Shaping a nanobody to a YopX domain protein

How does a binder grip a surface where charged and greasy side chains sit side by side? The site on this YopX protein domain-containing protein from Coprococcus mixes acidic helices with strands bearing aromatic and branched residues. A nanobody has to cover the oily patches without stranding the polar groups between them. Every structure and binding outcome here is a computational estimate, and none has been measured.

The target: MREILFKAKRESNRKWVEGYYYKENFLTGKSVQHFIRGKDDTDYVVCGETVSQYTGFQDRSDNPIFENDILSVETTSDNGVEKREYIVYFGKSGQWYTVSNDADRDNVLLSTLLHKRAIFLKVTGNTFDEAEKMAHEWLMNFSDKHKLYSAK

The starting nanobody: QVQLQESGGGLVQAGGSLRLSCTVSGRTFSISAMGWFRQAAGKGREFVAAMRLFDGRTYHTDSVKGRFTISKDSAKNTMYLQMNSLKPEDTAVYYCAHARNPGFIRDPDFYPNWGQGTQVTVSS

A model of the two together, with the target as the first chain:
Amino acid sequence: MREILFKAKRESNRKWVEGYYYKENFLTGKSVQHFIRGKDDTDYVVCGETVSQYTGFQDRSDNPIFENDILSVETTSDNGVEKREYIVYFGKSGQWYTVSNDADRDNVLLSTLLHKRAIFLKVTGNTFDEAEKMAHEWLMNFSDKHKLYSAK
Amino acid sequence: QVQLQESGGGLVQAGGSLRLSCTVSGRTFSISAMGWFRQAAGKGREFVAAMRLFDGRTYHTDSVKGRFTISKDSAKNTMYLQMNSLKPEDTAVYYCAHARNPGFIRDPDFYPNWGQGTQVTVSS
């Protein structure tokens, strides 16, 4: 039976929660709240932008693959181990696709990627986690530059 | 290493149109996001529109829906903002922004790379 599952980041702590997604429109007409009902039957308020659908596929360690996940794939070639990262997304054709973080490559169906002869194929990240990491690094560099100017 | 160049700003009468361009130079990736933000005098930067480059998904703030259209020309590494039915309230400095790994696409704090801005002035 195909699992229907979502994940999203909780507003309160920015940690992922998995479960059933739903949204509510309030009668005031101005706000939408997004929720995940977890396996513990708790409703979590989540960041709507982060809501990510389970693809129904697993990596080689049996981890579920979600929308916006980053897959790391290692293959053997004549030049040694070749490493690539792919972002998982839902295409307009109604299928799960991947796109490499190397801009010169075409889209590949997720199912095609998963059947590749690879020595490593695993979920290693997510685009929202990478966005938070990059924003943090920027703020630390900005704070350091501001501190140097202030100490002058 | 990514450099952003905006163009197409200027003075226009209410009801008029402008098309802004943002060209990305340096190393680019299909997994990038690009956005338009604006800052009116005395206000913070406000989200206007954005696009995920790898799947073409677009986002608009409610006040510009139906009036502004974001698009791309991948061969030229250029993003456009077509602004129609302009209002005096649209007067601002418009900034192009780029993030290599898309995530919180509406939030300016998650874009590390910014252009210098282009002034758009809408007179009535």
């Amino acid at each position: 039976m195909r699992e229907i599952l979502f994940k999203a980041k909780r507003e309160s702590n920015r940690k992922w929660v998995e479960g059933y997604y739903y949204k509510e429109n309030f009668l005031t007409g101005k706000s939408v709240q997004h929720f995940i009902r977890g396996k513990d039957d708790t409703d979590y308020v989540v960041c709507g932008e982060t809501v990510s659908q389970y693809t129904g596929f697993q990596d080689r360690s049996d981890n579920p693959i979600f929308e916006n996940d980053i897959l790391s794939v290692e293959t053997t070639s004549d030049n040694g181990v070749e490493k690539r990262e792919y972002i998982v997304y839902f295409g307009k054709s109604g299928q799960w696709y991947t796109v490499s973080n190397d801009a010169d490559r075409d889209n590949v169906l997720l199912s095609t990627l998963l059947h590749k002869r690879a020595i490593f194929l695993k979920v290693t990240g997510n685009t929202f986690d990478e966005a938070e990491k990059m924003a943090h690094e920027w703020l630390m560099n900005f704070s350091d530059k501001h501190k140097l100017y202030s100490a002058k | 290493q990514v450099q952003l160049q905006e163009s197409g700003g200027g003075l226009v009468q209410a009801g008029g149109s402008l098309r802004l361009s943002c060209t990305v130079s340096g190393r680019t990736f299909s997994i990038s996001a690009m956005g338009w933000f604006r800052q009116a005098a005395g206000k913070g930067r406000e989200f206007v529109a954005a696009m995920r480059l790898f799947d073409g998904r677009t986002y608009h703030t409610d006040s510009v829906k139906g009036r502004f259209t974001i698009s791309k020309d991948s061969a030229k590494n250029t993003m456009y903002l077509q602004m129609n039915s302009l209002k005096p309230e649209d007067t601002a400095v418009y900034y192009c922004a780029h993030a290599r790994n898309p995530g919180f696409i509406r939030d300016p704090d998650f874009y590390p790379n910014w252009g210098q801005g282009t002034q758009v002035t809408v007179s009535s």

Numbering runs sequentially along each chain, with no antibody scheme. Each design makes one or more swaps in the template, the best nanobody so far, and is compared with it.

We begin with F104->Y in CDR3, where the phenylalanine rests against target T50, F128 and E132. The prediction is a probable improvement. Tyrosine keeps those contacts, reaches target E49 and hydrogen bonds to E132, although binder R52 loses its bond to target N68. A hydroxyl plausibly suits a ring lying beside a carboxylate. Y104 joins the template.

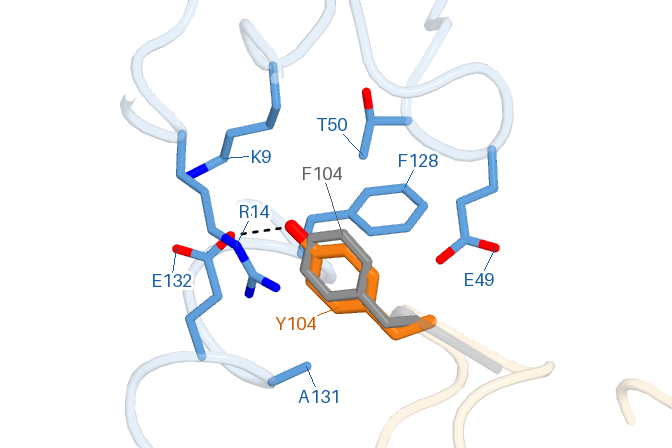
F104->Y near target E49, T50, F128 and E132, with the old side chain gray, the new one orange and target residues blue. Only one of the repeated predictions is pictured each time, with dashes for its possible hydrogen bonds; the discussion ignores those that don't recur across predictions.

Next comes I31->V/G103->N/Y104->K. In CDR1, I31 touches target I87, V99, S100 and N101; G103 grazes target T127, F128 and A131; Y104 holds the contacts just described. The binder is predicted to show a large loss in affinity, and no reliable pose emerges. Losing the ring may matter, but the three swaps cannot be separated.

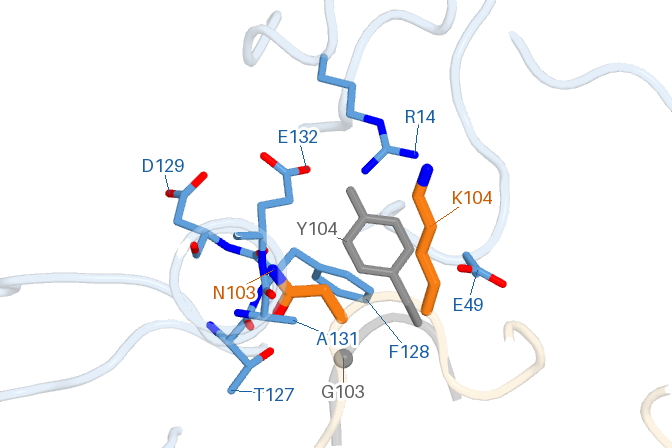
Y104->K and G103->N laid onto the earlier pose, near target E49, T127, F128 and E132.

N101->H changes a CDR3 asparagine lying against target T127, E130 and A131. The predicted effect is stronger binding. Histidine settles against target E130 and M134, perhaps because a flat, polar ring suits both an acid and a methionine. Binder R52 regains its bond to N68, and binder R106 takes over from Y104 in packing against target E49. H101 is carried forward.

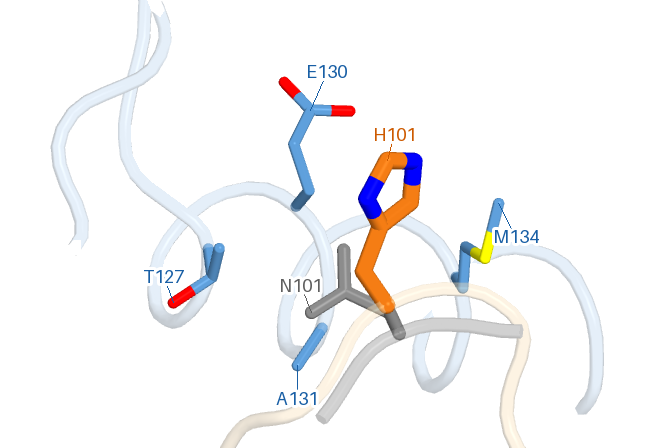
N101->H with target T127, E130, A131 and M134.

F54->Y/H101->A/G103->N alters CDR2's contact with target Y89 and V99, the new histidine, and the glycine skimming target F128 and A131. The binder is expected to bind far more loosely. Y54 keeps only Y89, and A101 finds no steady partner. N103 hydrogen bonds to target T127 and Y104 to target R14, but binder R52 and R106 lose their holds. The new bonds apparently do not repay the losses.

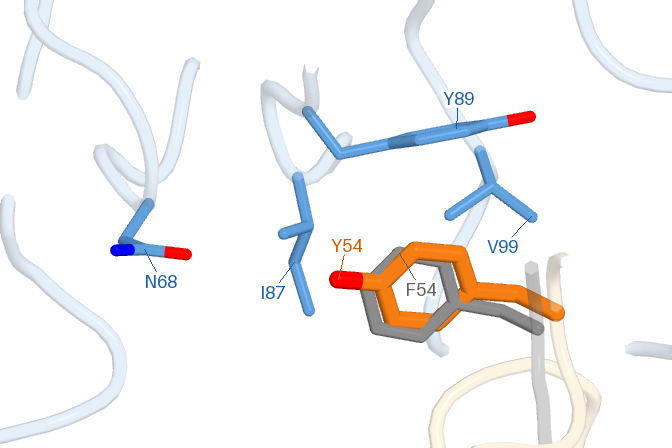
F54->Y with target N68, I87, Y89 and V99.

R27->L replaces a CDR1 arginine that has no steady contact with the target. This variant's modelled engagement fades. Leucine makes no steady contact either, so the contacts don't explain the drop. One guess is that a positive charge helps near target D102.

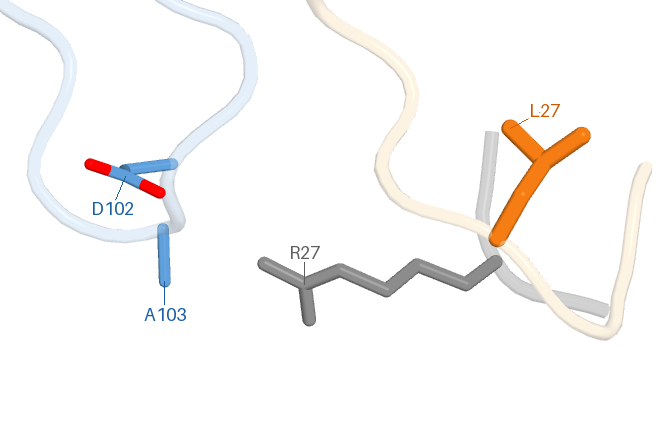
R27->L near target D102 and A103.

In F54->L/G103->T/Y104->G, the residues replaced are the ring on target Y89 and V99, the glycine by F128 and A131, and the tyrosine bonded to E132. The forecast is a probable impairment, and a large one. The model cannot place the binder with confidence. Removing two aromatic rings is a plausible cause, though the threonine could also contribute.

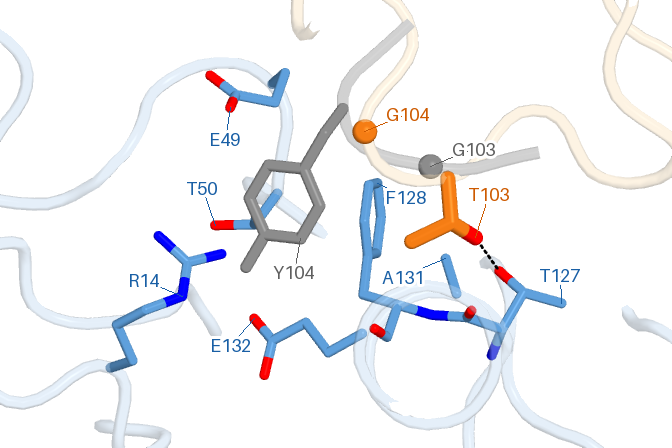
Y104->G and G103->T with target E49, T50, F128 and E132.

D109->E lengthens a CDR3 acid that only brushes target A135. The binder is expected to match the template in affinity. Glutamate brushes target R14 as well as A135, apparently too lightly to matter. The template keeps D109.

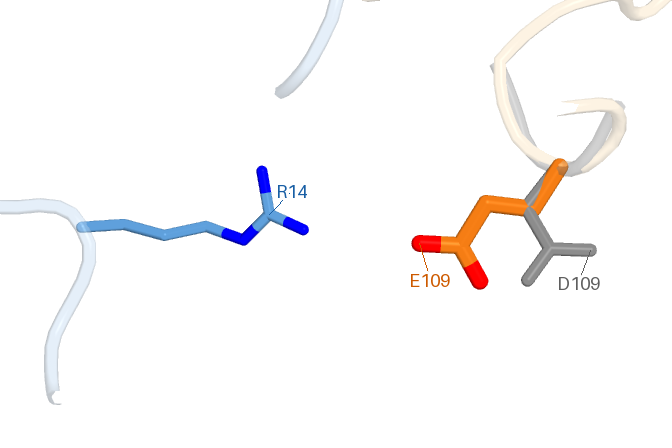
D109->E beside target R14.

S30->I/R52->N/R106->E touches all three loops. S30 lies against target R105, R52 bonds to target N68, and R106 meets target E49 through packing and a backbone hydrogen bond. The predicted effect is much weaker binding, with no dependable pose. Putting a glutamate beside E49 could be repulsive, but this design does not isolate that swap.

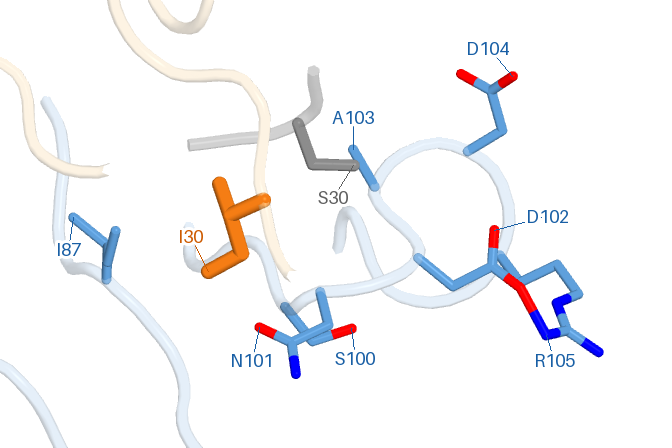
S30->I with target I87, S100, N101 and R105.

D55->N turns the CDR2 aspartate against target Y89 into its neutral amide. The binder is predicted to bind much more loosely, and the model finds no convincing placement. The shape hardly changes, so the carboxylate may matter, though a simple contact with Y89 does not say why.

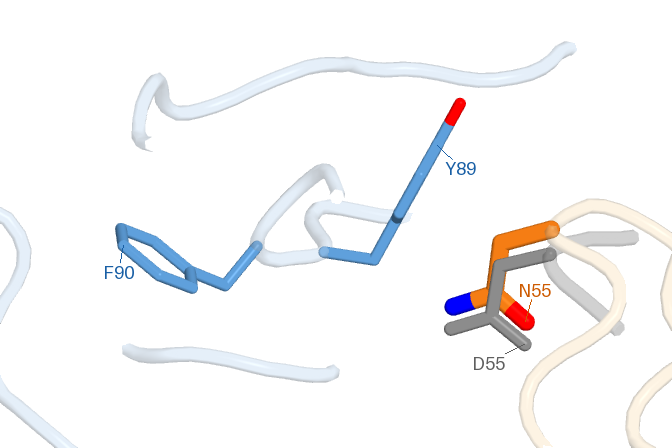
D55->N near target Y89 and F90.

G103->L adds a side chain where the glycine lightly touches target F128 and A131. Engagement is expected to fade sharply, and no trustworthy pose remains. There may be little room here, or the loop may need a backbone shape that glycine adopts most easily.

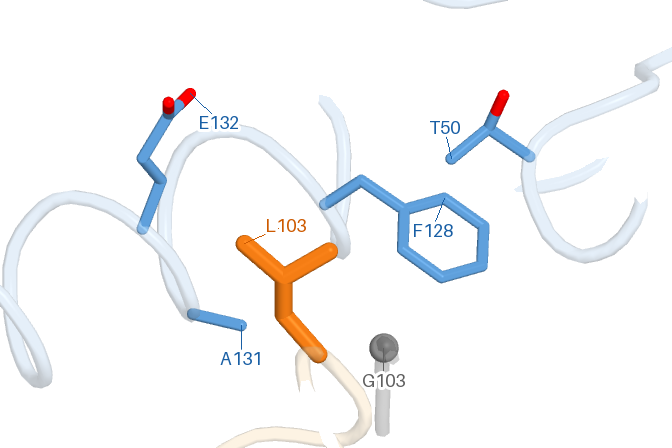
G103->L with target T50, F128, A131 and E132.

F54->K puts a charge in place of the ring on target Y89 and V99. The prediction is a probable steep impairment, without a credible pose. Lysine likely makes a poor substitute for a flat, nonpolar face on these strands.

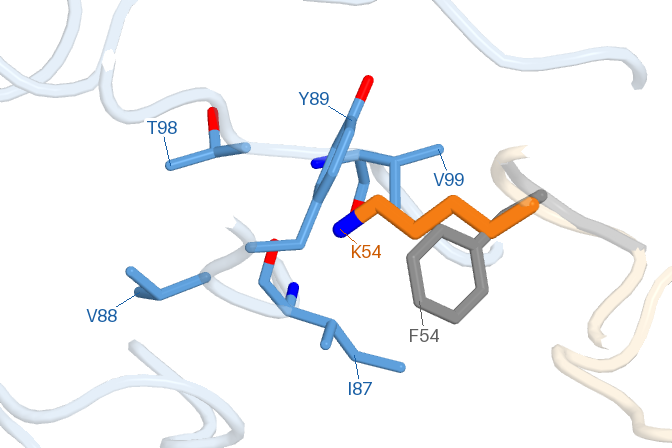
F54->K laid onto the earlier pose, near target I87, Y89 and V99.

I31->F/P102->S/I105->V changes the isoleucine on target I87, V99, S100 and N101, along with two CDR3 residues whose backbones bond to target T127 and E49, respectively. The binder is predicted to show a large gain in affinity. F31 spreads across target I70, E85, Y86, I87 and N101, with a backbone bond to N101, while S102 and V105 preserve their predecessors' bonds. Binder F29 now meets target N101, and binder S30 touches V99 and bonds to the S100 backbone. F54 lets go of V99, and R106 loses its packing and backbone bond at E49. Broader CDR1 coverage is a tempting explanation, but no swap is tested alone. All three enter the template.

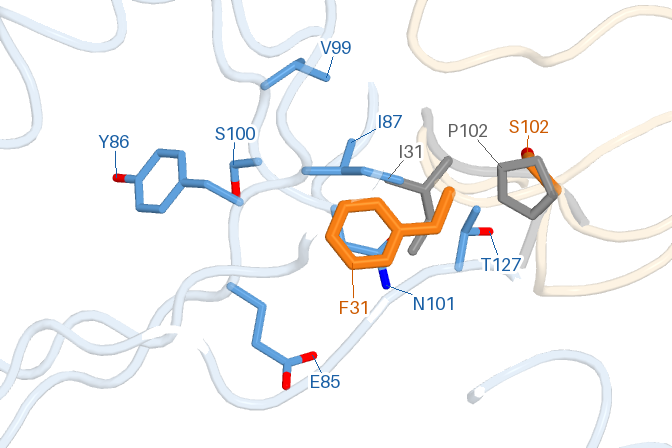
I31->F and P102->S with target E85, Y86, I87, N101 and T127.

F31->I/R100->K/F110->L reverts position 31 and alters two CDR3 residues: R100, on target M134, and F110, on target A131, E132 and A135. The computed effect is far weaker binding. I31 picks up target E130 but gives up I70, E85 and Y86. K100 still meets M134, while L110 keeps only A135. Backbone bonds from binder S102 to T127 and Y104 to E49 also disappear. Smaller side chains seem to cover too little, though the blame cannot be assigned to one.

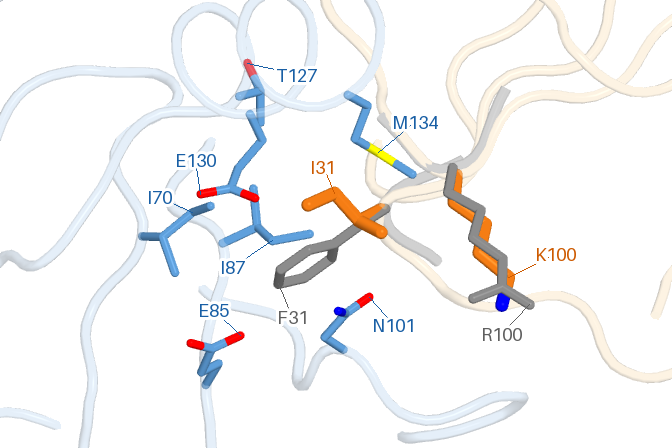
F31->I and R100->K with target I70, E85, I87, N101 and M134.

D55->E keeps the charge beside target Y89 and extends its reach. The binder is expected to bind far more loosely. E55 still touches Y89 and F54 regains target V99, but S30 loses V99 and Y104 loses its backbone bond to target E49. Taken with the asparagine result, this suggests that both length and charge matter here.

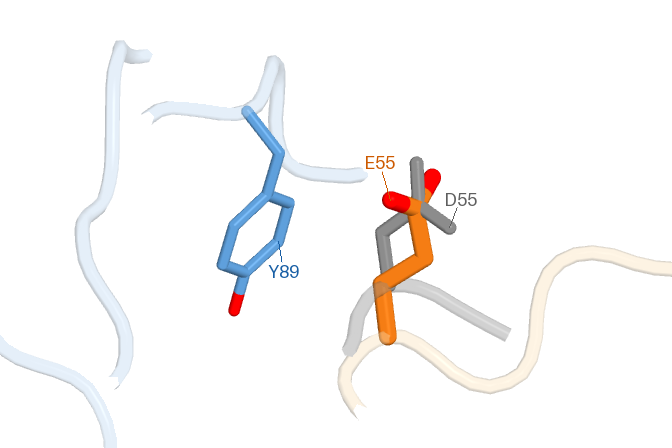
D55->E beside target Y89.

S102->D places an acid on the residue whose backbone bonds to target T127. Predicted engagement fades greatly, and the binder has no well-defined pose. Proline and serine are both accommodated here, so the negative charge may be the trouble, close to an already acidic helix.

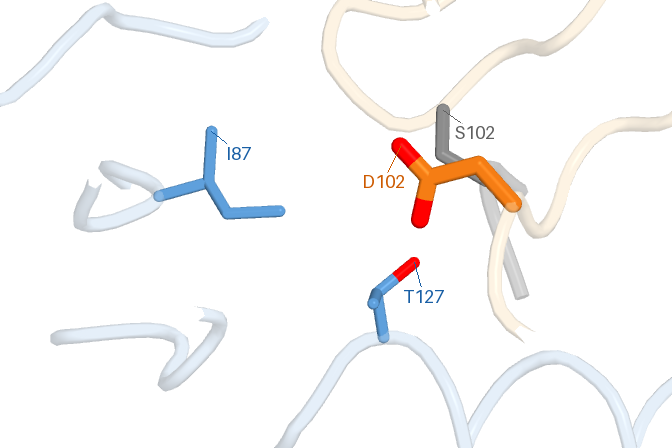
S102->D laid onto the earlier pose, near target I87 and T127.

G103->K replaces the glycine, whose backbone now bonds to target T127. The model points to a probable impairment, again large. Lysine bonds to target N68 and lies against T127 and F128, while binder F54, Y104 and D109 pick up contacts. However, F31 slips off target I70 and E85, and S30 off V99. A side chain here may shift the whole binder at CDR1's expense.

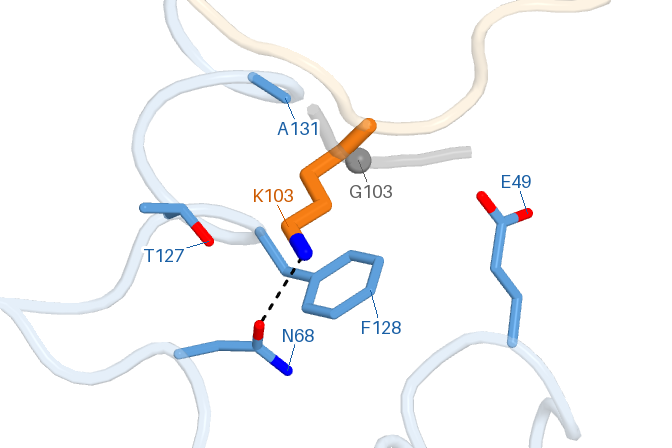
G103->K with target E49, N68, T127, F128 and A131.

The best design overall carries I31->F/N101->H/P102->S/F104->Y/I105->V. It has a confidently modelled interface and is predicted to bind far better than the start.

Its sequence: QVQLQESGGGLVQAGGSLRLSCTVSGRTFSFSAMGWFRQAAGKGREFVAAMRLFDGRTYHTDSVKGRFTISKDSAKNTMYLQMNSLKPEDTAVYYCAHARHSGYVRDPDFYPNWGQGTQVTVSS

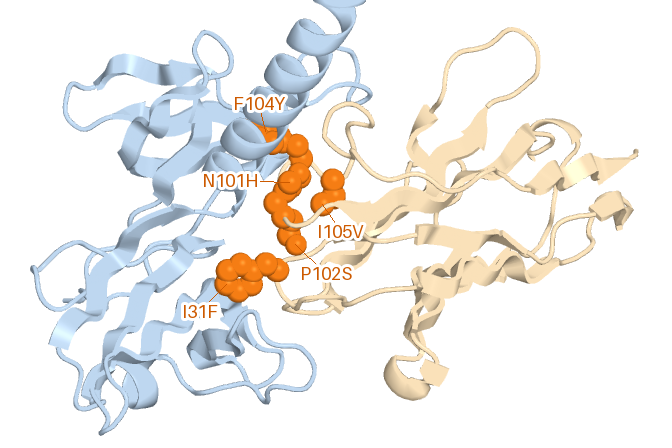
The final complex, with the target pale blue, the binder pale orange and the side chains that differ from the start as orange spheres.

So what does this target want? The predictions favor rings on its nonpolar patches, with polar groups where those patches border acids. On the strands, that means binder F31 across target I70 and E85 to I87, and binder F54 on target I87 and Y89. On the helices, it means binder Y104 against F128 and bonded to E132, H101 by A131 and M134, and F110 over A131, E132 and A135. Of these, tyrosine and histidine each show a predicted gain on their own.

Polar contacts complete the modelled interface. The backbones of binder S102 and G103 bond to target T127, and those of Y104 and V105 to target E49. Binder R52 bonds to target N68, while binder R27 and R106 form salt bridges with target D102 and E49, respectively.

The predictions also favor keeping glycine at binder position 103, aspartate at 55 and arginine at 27, while 109 accepts either acid. They argue against an acid at 102, a lysine at 54 and, less directly, trading the interface rings for smaller side chains. An added hydrogen bond is no guarantee of progress when it comes with lost contacts elsewhere.